The target is the phage tail assembly chaperone protein (TAC) from Clostridium.

Target sequence: MNIGKVQEYKIEIGEEILTFRFDFEALCKFEDKYDNSLEIVNEYLQQKKQYSNLIKILSCCCVEKDLTEEELKKAISLDFPTIKLLDVIGYQMLVGSLDLDKKDENKKETKSKKN

Starting nanobody binder, numbered sequentially along the chain: QVQLVESGGGLVQAGGSLRLSCAASGRTSSNIAMGWFRQAQGKEREFVATIFFIADVAYYTNSVKGRFTISRDDATNTVYLQMNSLKPEDTAIYYCAAVQGNIVGPLRREKYYDYWGQGTQVTVSS

Here is the predicted structure of the unmutated complex.
Amino acid sequence: MNIGKVQEYKIEIGEEILTFRFDFEALCKFEDKYDNSLEIVNEYLQQKKQYSNLIKILSCCCVEKDLTEEELKKAISLDFPTIKLLDVIGYQMLVGSLDLDKKDENKKETKSKKN
Amino acid sequence: QVQLVESGGGLVQAGGSLRLSCAASGRTSSNIAMGWFRQAQGKEREFVATIFFIADVAYYTNSVKGRFTISRDDATNTVYLQMNSLKPEDTAIYYCAAVQGNIVGPLRREKYYDYWGQGTQVTVSS
């Protein structure tokens, strides 16, 4: 993966499929919306308050429209598979956007000749 | 292009078991999930189960929970549906389907699946 590539996910929210990515626009919205934005990200990455912090992060990442924490909480089903998927994709969006995988990407690129 | 080939269907007595396989080939690296749908004669095709590769989690339709298990073998690009305690109402053509890209959710509707297999018949006699 090259520097600047943003991981994007489409998530089924209620009856809609909405696009989420943590790009520069999302980062600016996040910082404007939450005075403690760095703390929220650090807590999420340390698996502290991970669901409430994930909801805050996701509320700033929707490409198609502005979402509130309340809208996301009401629309996301509380079931084990859905929660596990959101945990993984939330982490991957942040890690990819903050470039935290560079060392893992380098190992993979020396092996990969994908079809 | 992804090709999906189902196998393992057949005739079985009620209470019995079958294991379906779905082998994927082609450009499979973009598959985020694979799943099973079924169509009984005269009915619309319905969701059975889906497994997501990124988290190894699965969704099931309510009528098969506890009886069916979806699993995968990443080394062979194969997804399995273990069907236990089969009932006559499980009789249907079972279709394997795959989702590409980075889309997640329960994905119970056919429209979310990009590639489909030819189907394999499962018949459960009483």

Every structure and effect on binding described here comes from computation, not experiment.

## Step 1

Problem: Binder S29 has no steady target contact, while N102 in CDR3 touches target Y9 and hydrogen-bonds to the backbones of E8 and K10. Evaluate S to N at position 29 with N to L at position 102: better binder, worse binder, or equivalent?

Solution: A worse binder, by prediction, so the starting design stays. L102 adds contact with target Q7 but loses the E8 bond, probably because leucine's side chain cannot hydrogen-bond. Neither substitution is tested alone.

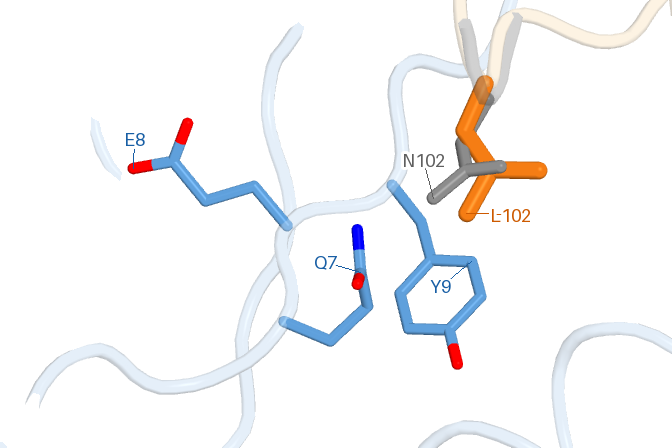
N to L at position 102 near target Q7, E8 and Y9, with the old side chain gray, the new one orange and target residues blue. Here and below, any dashes link polar atoms that lie close in one sampled model; some don't hold up in repeat predictions, and the text doesn't count them.

## Step 2

Problem: Binder Y112 in CDR3 rests against target E12 and I17. Suppose Y to L at position 112 is introduced. What happens to binding?

Solution: It is predicted to improve, and this becomes the running best. L112 keeps the I17 contact, and binder R109 gains a salt bridge with target E12, perhaps using room the ring vacates.

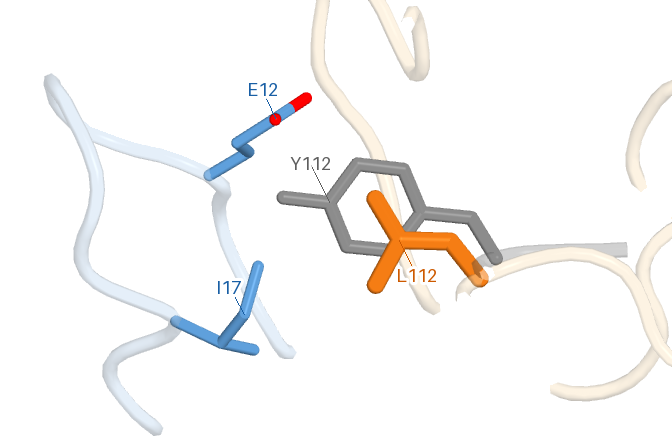
Y to L at position 112, near target E12 and I17.

## Step 3

Problem: Binder A55 in CDR2 touches target V88, and I103 in CDR3 touches target K10 and I17. Would a variant with A to I at position 55 and I to Y at position 103 outcompete the running best?

Solution: No, it is predicted to lose badly and is dropped. I55 adds target K84 and Y103 hydrogen-bonds to target E12, but binder I54, V57 and P106 lose their respective contacts with target L85, K84 and E12. The added bulk may displace these neighbours.

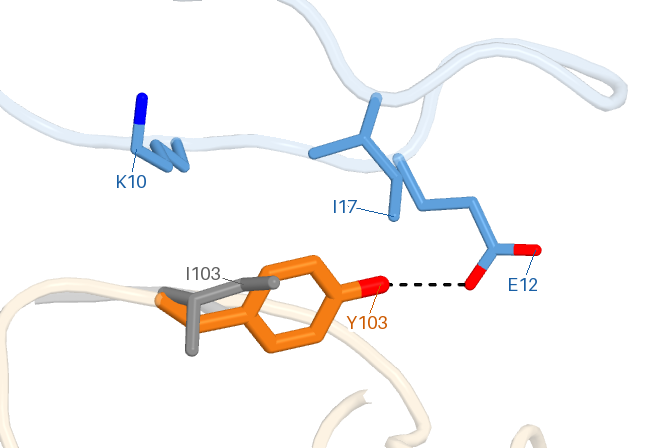
I to Y at position 103, near target K10, E12 and I17.

## Step 4

Problem: Binder K111 in CDR3 makes no lasting target contact. Does K to D at position 111 give a poorer binder than the running best?

Solution: Yes, a poorer predicted binder, so K111 stays. D111 also has no steady partner, but binder R109 loses its salt bridge with target E12. The new negative charge may divert that arginine or repel the glutamate.

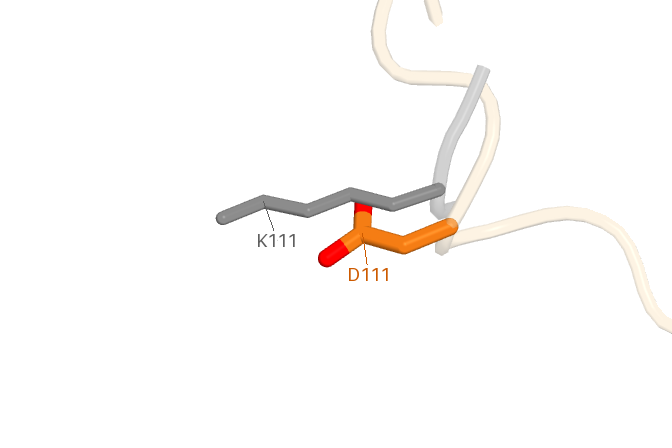
K to D at position 111, with no target residue close enough to draw.

## Step 5

Problem: The substitutions are T to I at position 28, V to I at position 99, I to Y at position 103 and E to D at position 110. Of the old residues, only I103 steadily touches the target, at K10 and I17. Weaker or stronger?

Solution: Stronger, as modelled, and all four carry forward. The binder shifts, with Y103 against target K10. Binder N102 gains a hydrogen bond to target Q7 and binder V104 reaches target L86, although the R109 salt bridge disappears. The new seating may explain the gain, which this step cannot assign to one substitution.

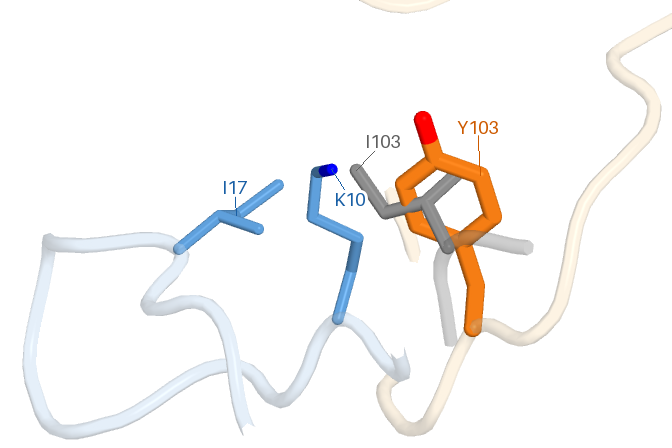
I to Y at position 103, near target K10 and I17.

## Step 6

Problem: Binder Y59 touches target P81 and L85 and hydrogen-bonds to T82. Binder V104 lies among target I11, L85, L86 and I89, pairing its backbone with K10 and E12. Binder Y103 touches target K10, while Q100 lacks a steady partner. What's the verdict on Y to L at position 59, Q to R at position 100, Y to R at position 103 and V to F at position 104?

Solution: Very unfavourable, with far weaker predicted binding, so none is kept. The variant cannot be placed reliably. Possibly losing the Y59 hydroxyl is costly, or phenylalanine overfills the valine's site.

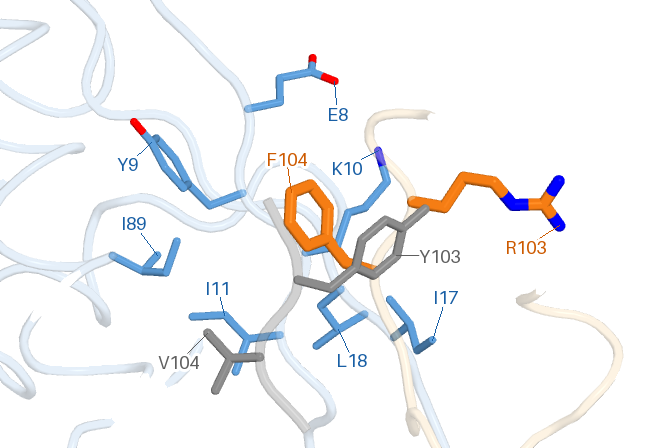
V to F at position 104 and Y to R at position 103, overlaid on the earlier pose near target Y9, K10, I11, I17 and I89.

## Step 7

Problem: Binder A55 now sits against target L85. Evaluate A to G at position 55: better binder, worse binder, or equivalent?

Solution: A worse predicted binder, so alanine stays. G55 only grazes target K84. Removing the methyl group probably costs hydrophobic contact and loosens the loop.

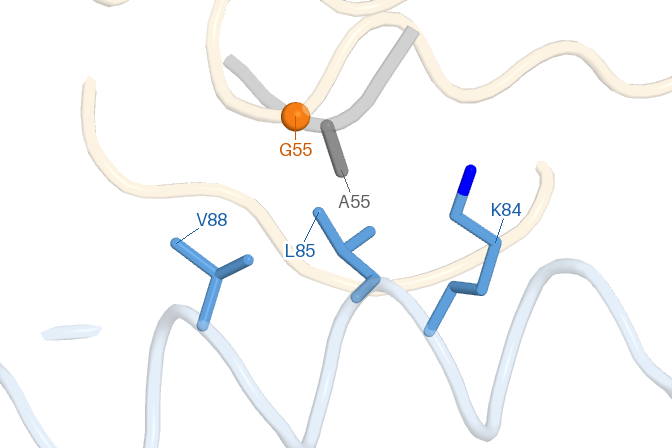
A to G at position 55, near target K84, L85 and V88.

## Step 8

Problem: Binder I54 touches target V88, and G101 has no steady contact. Binder G105 brushes target E12 and L85, and R109 brushes target E15 and I17. Suppose I to L at position 54, G to R at position 101, G to S at position 105 and R to I at position 109 are introduced. What happens to binding?

Solution: It is predicted to weaken greatly, and the running best stands. No dependable bound arrangement emerges. One possibility is that CDR3 needs its glycines to bend into shape.

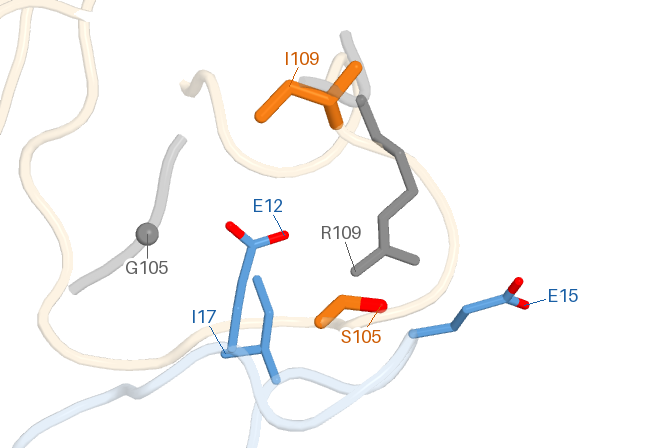
R to I at position 109 and G to S at position 105, overlaid on the earlier pose near target E12, E15 and I17.

## Step 9

Problem: Binder Y103 leans on target K10. Would a variant with Y to I at position 103 outcompete the running best?

Solution: No, it is expected to lose, so tyrosine stays. I103 touches target K10 and I17 and the binder's R109 salt bridge returns, but the contacts with target Q7 and L86 vanish. Tyrosine thus seems to contribute to step 5's gain, which casts suspicion on I55 in step 3, although the backgrounds differ.

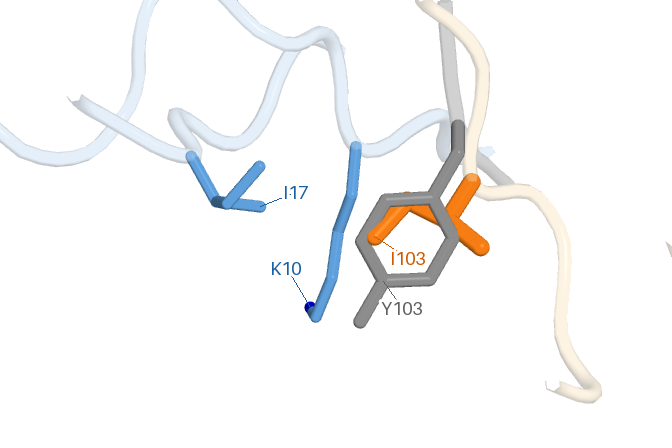
Y to I at position 103, with the old binder overlaid on the new pose near target K10 and I17.

## Step 10

Problem: In CDR2, binder F52 presses on target L85, and A58 grazes target P81. Does F to V at position 52 with A to M at position 58 give a poorer binder than the running best?

Solution: Yes, a far poorer one by prediction, and it is discarded. V52 hardly reaches target L85, and M58 still only grazes P81. Valine may be too short, though methionine could share the blame.

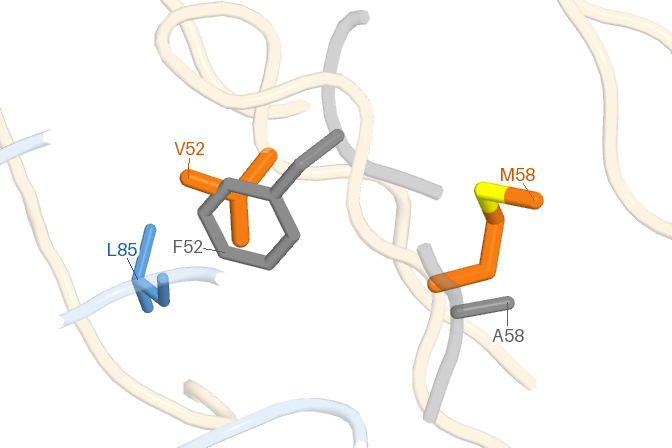
F to V at position 52 and A to M at position 58, with target L85.

## Step 11

Problem: Binder F52 and A58 again start against target L85 and just within reach of P81, respectively. Weaker or stronger: the binder with F to Q at position 52 and A to T at position 58?

Solution: Weaker, as computed, so neither is kept. Q52 only skims target L85, as T58 does P81. A polar amide probably suits that leucine poorly, although its effect is not isolated.

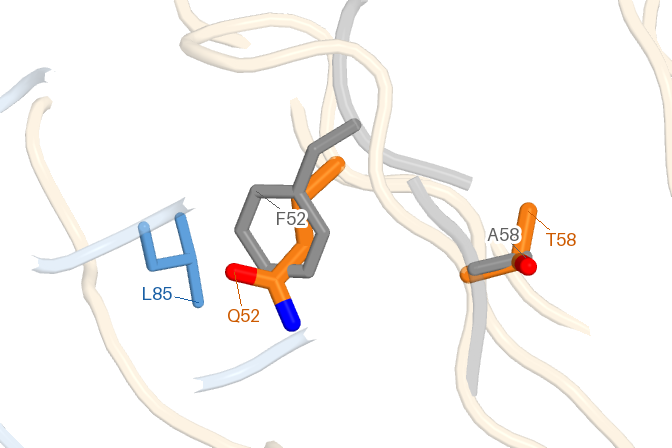
F to Q at position 52 and A to T at position 58, with target L85.

## Step 12

Problem: Binder A33 in CDR1 has no steady target contact, while F52 meets target L85. What's the verdict on A to T at position 33 with F to L at position 52?

Solution: Favourable: predicted binding improves, and both join the running best. L52 retains target L85, and T33 has no steady partner. Binder I54, A55 and D56 gain contacts with target Y9, V88 and K84, respectively, while those with Q7 and L86 go. Leucine may preserve hydrophobic packing while letting CDR2 settle, but T33 could also contribute.

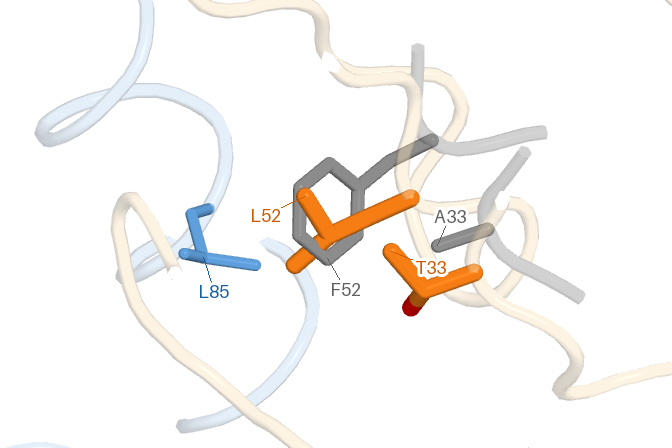
F to L at position 52 and A to T at position 33, with target L85.

## Step 13

Problem: Binder V57 touches target P81 and K84, Y103 touches target K10 and I17, P106 grazes target E12, and L112 meets target I17. Evaluate V to H at position 57, Y to I at position 103, P to L at position 106 and L to V at position 112: better binder, worse binder, or equivalent?

Solution: A far worse predicted binder, which is set aside. Its placement is too uncertain for contacts to explain why. Isoleucine at 103 is unfavourable alone in step 9, and histidine may fit poorly against the target helix.

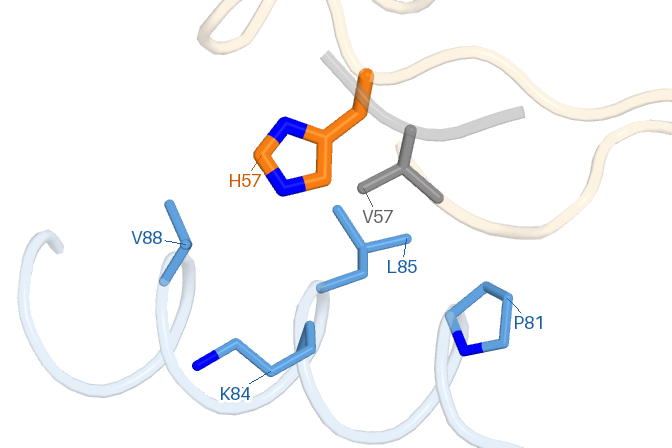
V to H at position 57, near target P81, K84, L85 and V88.

## Step 14

Problem: The backbones of binder D56 and L107 hydrogen-bond to target K84 and E12, respectively, while V57 and Y59 together cover target P81, T82, K84 and L85. Suppose D to S at position 56, V to P at position 57, Y to T at position 59 and L to F at position 107 are introduced. What happens to binding?

Solution: It is expected to weaken sharply, so none carries forward. No trustworthy complex is modelled. Proline may distort CDR2, and threonine probably lacks tyrosine's reach.

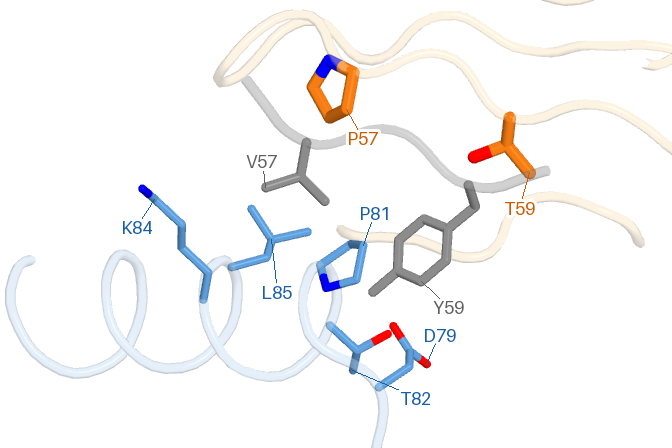
Y to T at position 59 and V to P at position 57, near target D79, P81, T82, K84 and L85.

## Step 15

Problem: Binder Y59 contacts target P81, T82 and L85, and the L107 backbone bonds to target E12. Would a variant with Y to A at position 59 and L to R at position 107 outcompete the running best?

Solution: No, it is predicted to lose heavily and is dropped. Its position on the target is uncertain. Alanine probably forfeits the ring's packing and the hydroxyl's hydrogen bonds, though arginine may also hurt.

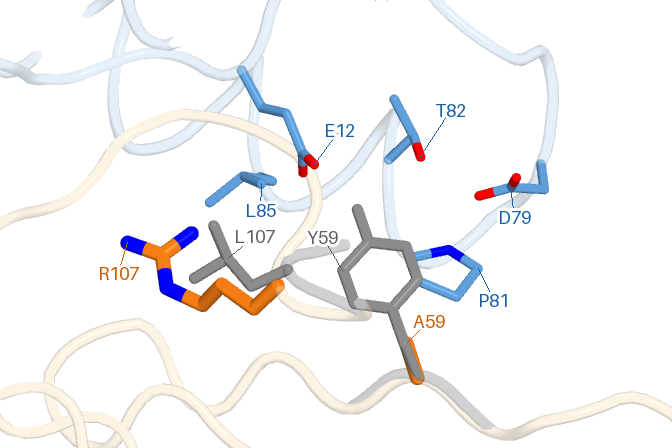
Y to A at position 59 and L to R at position 107, overlaid on the earlier pose near target E12, D79, P81, T82 and L85.

## What the predictions favour

The overall best design comes from step 12 and includes the substitutions from steps 2 and 5. It is predicted to bind far better than the start, with a confidently modelled interface.

Final sequence: QVQLVESGGGLVQAGGSLRLSCAASGRISSNITMGWFRQAQGKEREFVATILFIADVAYYTNSVKGRFTISRDDATNTVYLQMNSLKPEDTAIYYCAAIQGNYVGPLRRDKLYDYWGQGTQVTVSS

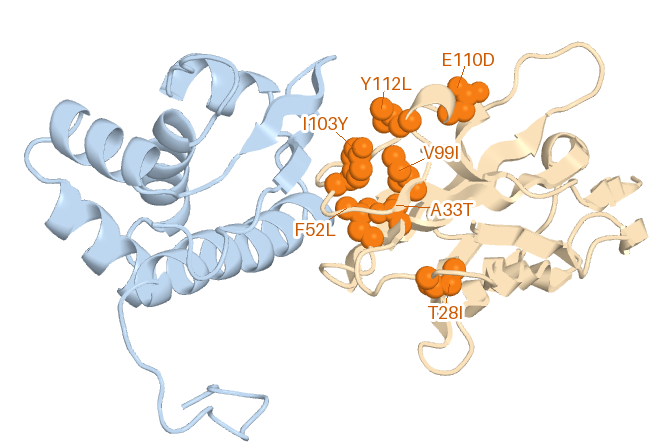
The final complex, with the target pale blue, the binder pale orange and side chains that differ from the start as orange spheres.

Along the target's strand, the predictions favour a CDR3 that pairs backbones with target K10 and E12. Binder N102 offers a polar side chain to the target E8 backbone, while compact, hydrophobic V104 sits among target Y9, I11, L85 and I89. Tyrosine is preferred to isoleucine at 103, and leucine to tyrosine at 112. Positively charged binder R109 pairs with target E12 and E15, although the E12 bridge also appears in losing variants.

Against the target's helix, the predictions favour hydrophobic CDR2 side chains: leucine at 52, isoleucine at 54, small alanine at 55 and valine at 57, plus tyrosine at 59 to hydrogen-bond with target T82.

They disfavour glycine at binder position 55 and aspartate at 111, each tested alone. Combined substitutions suggest, less firmly, avoiding short or polar residues at 52, extra bulk at 55 or 104, and replacement of Y59, N102 or the CDR3 glycines.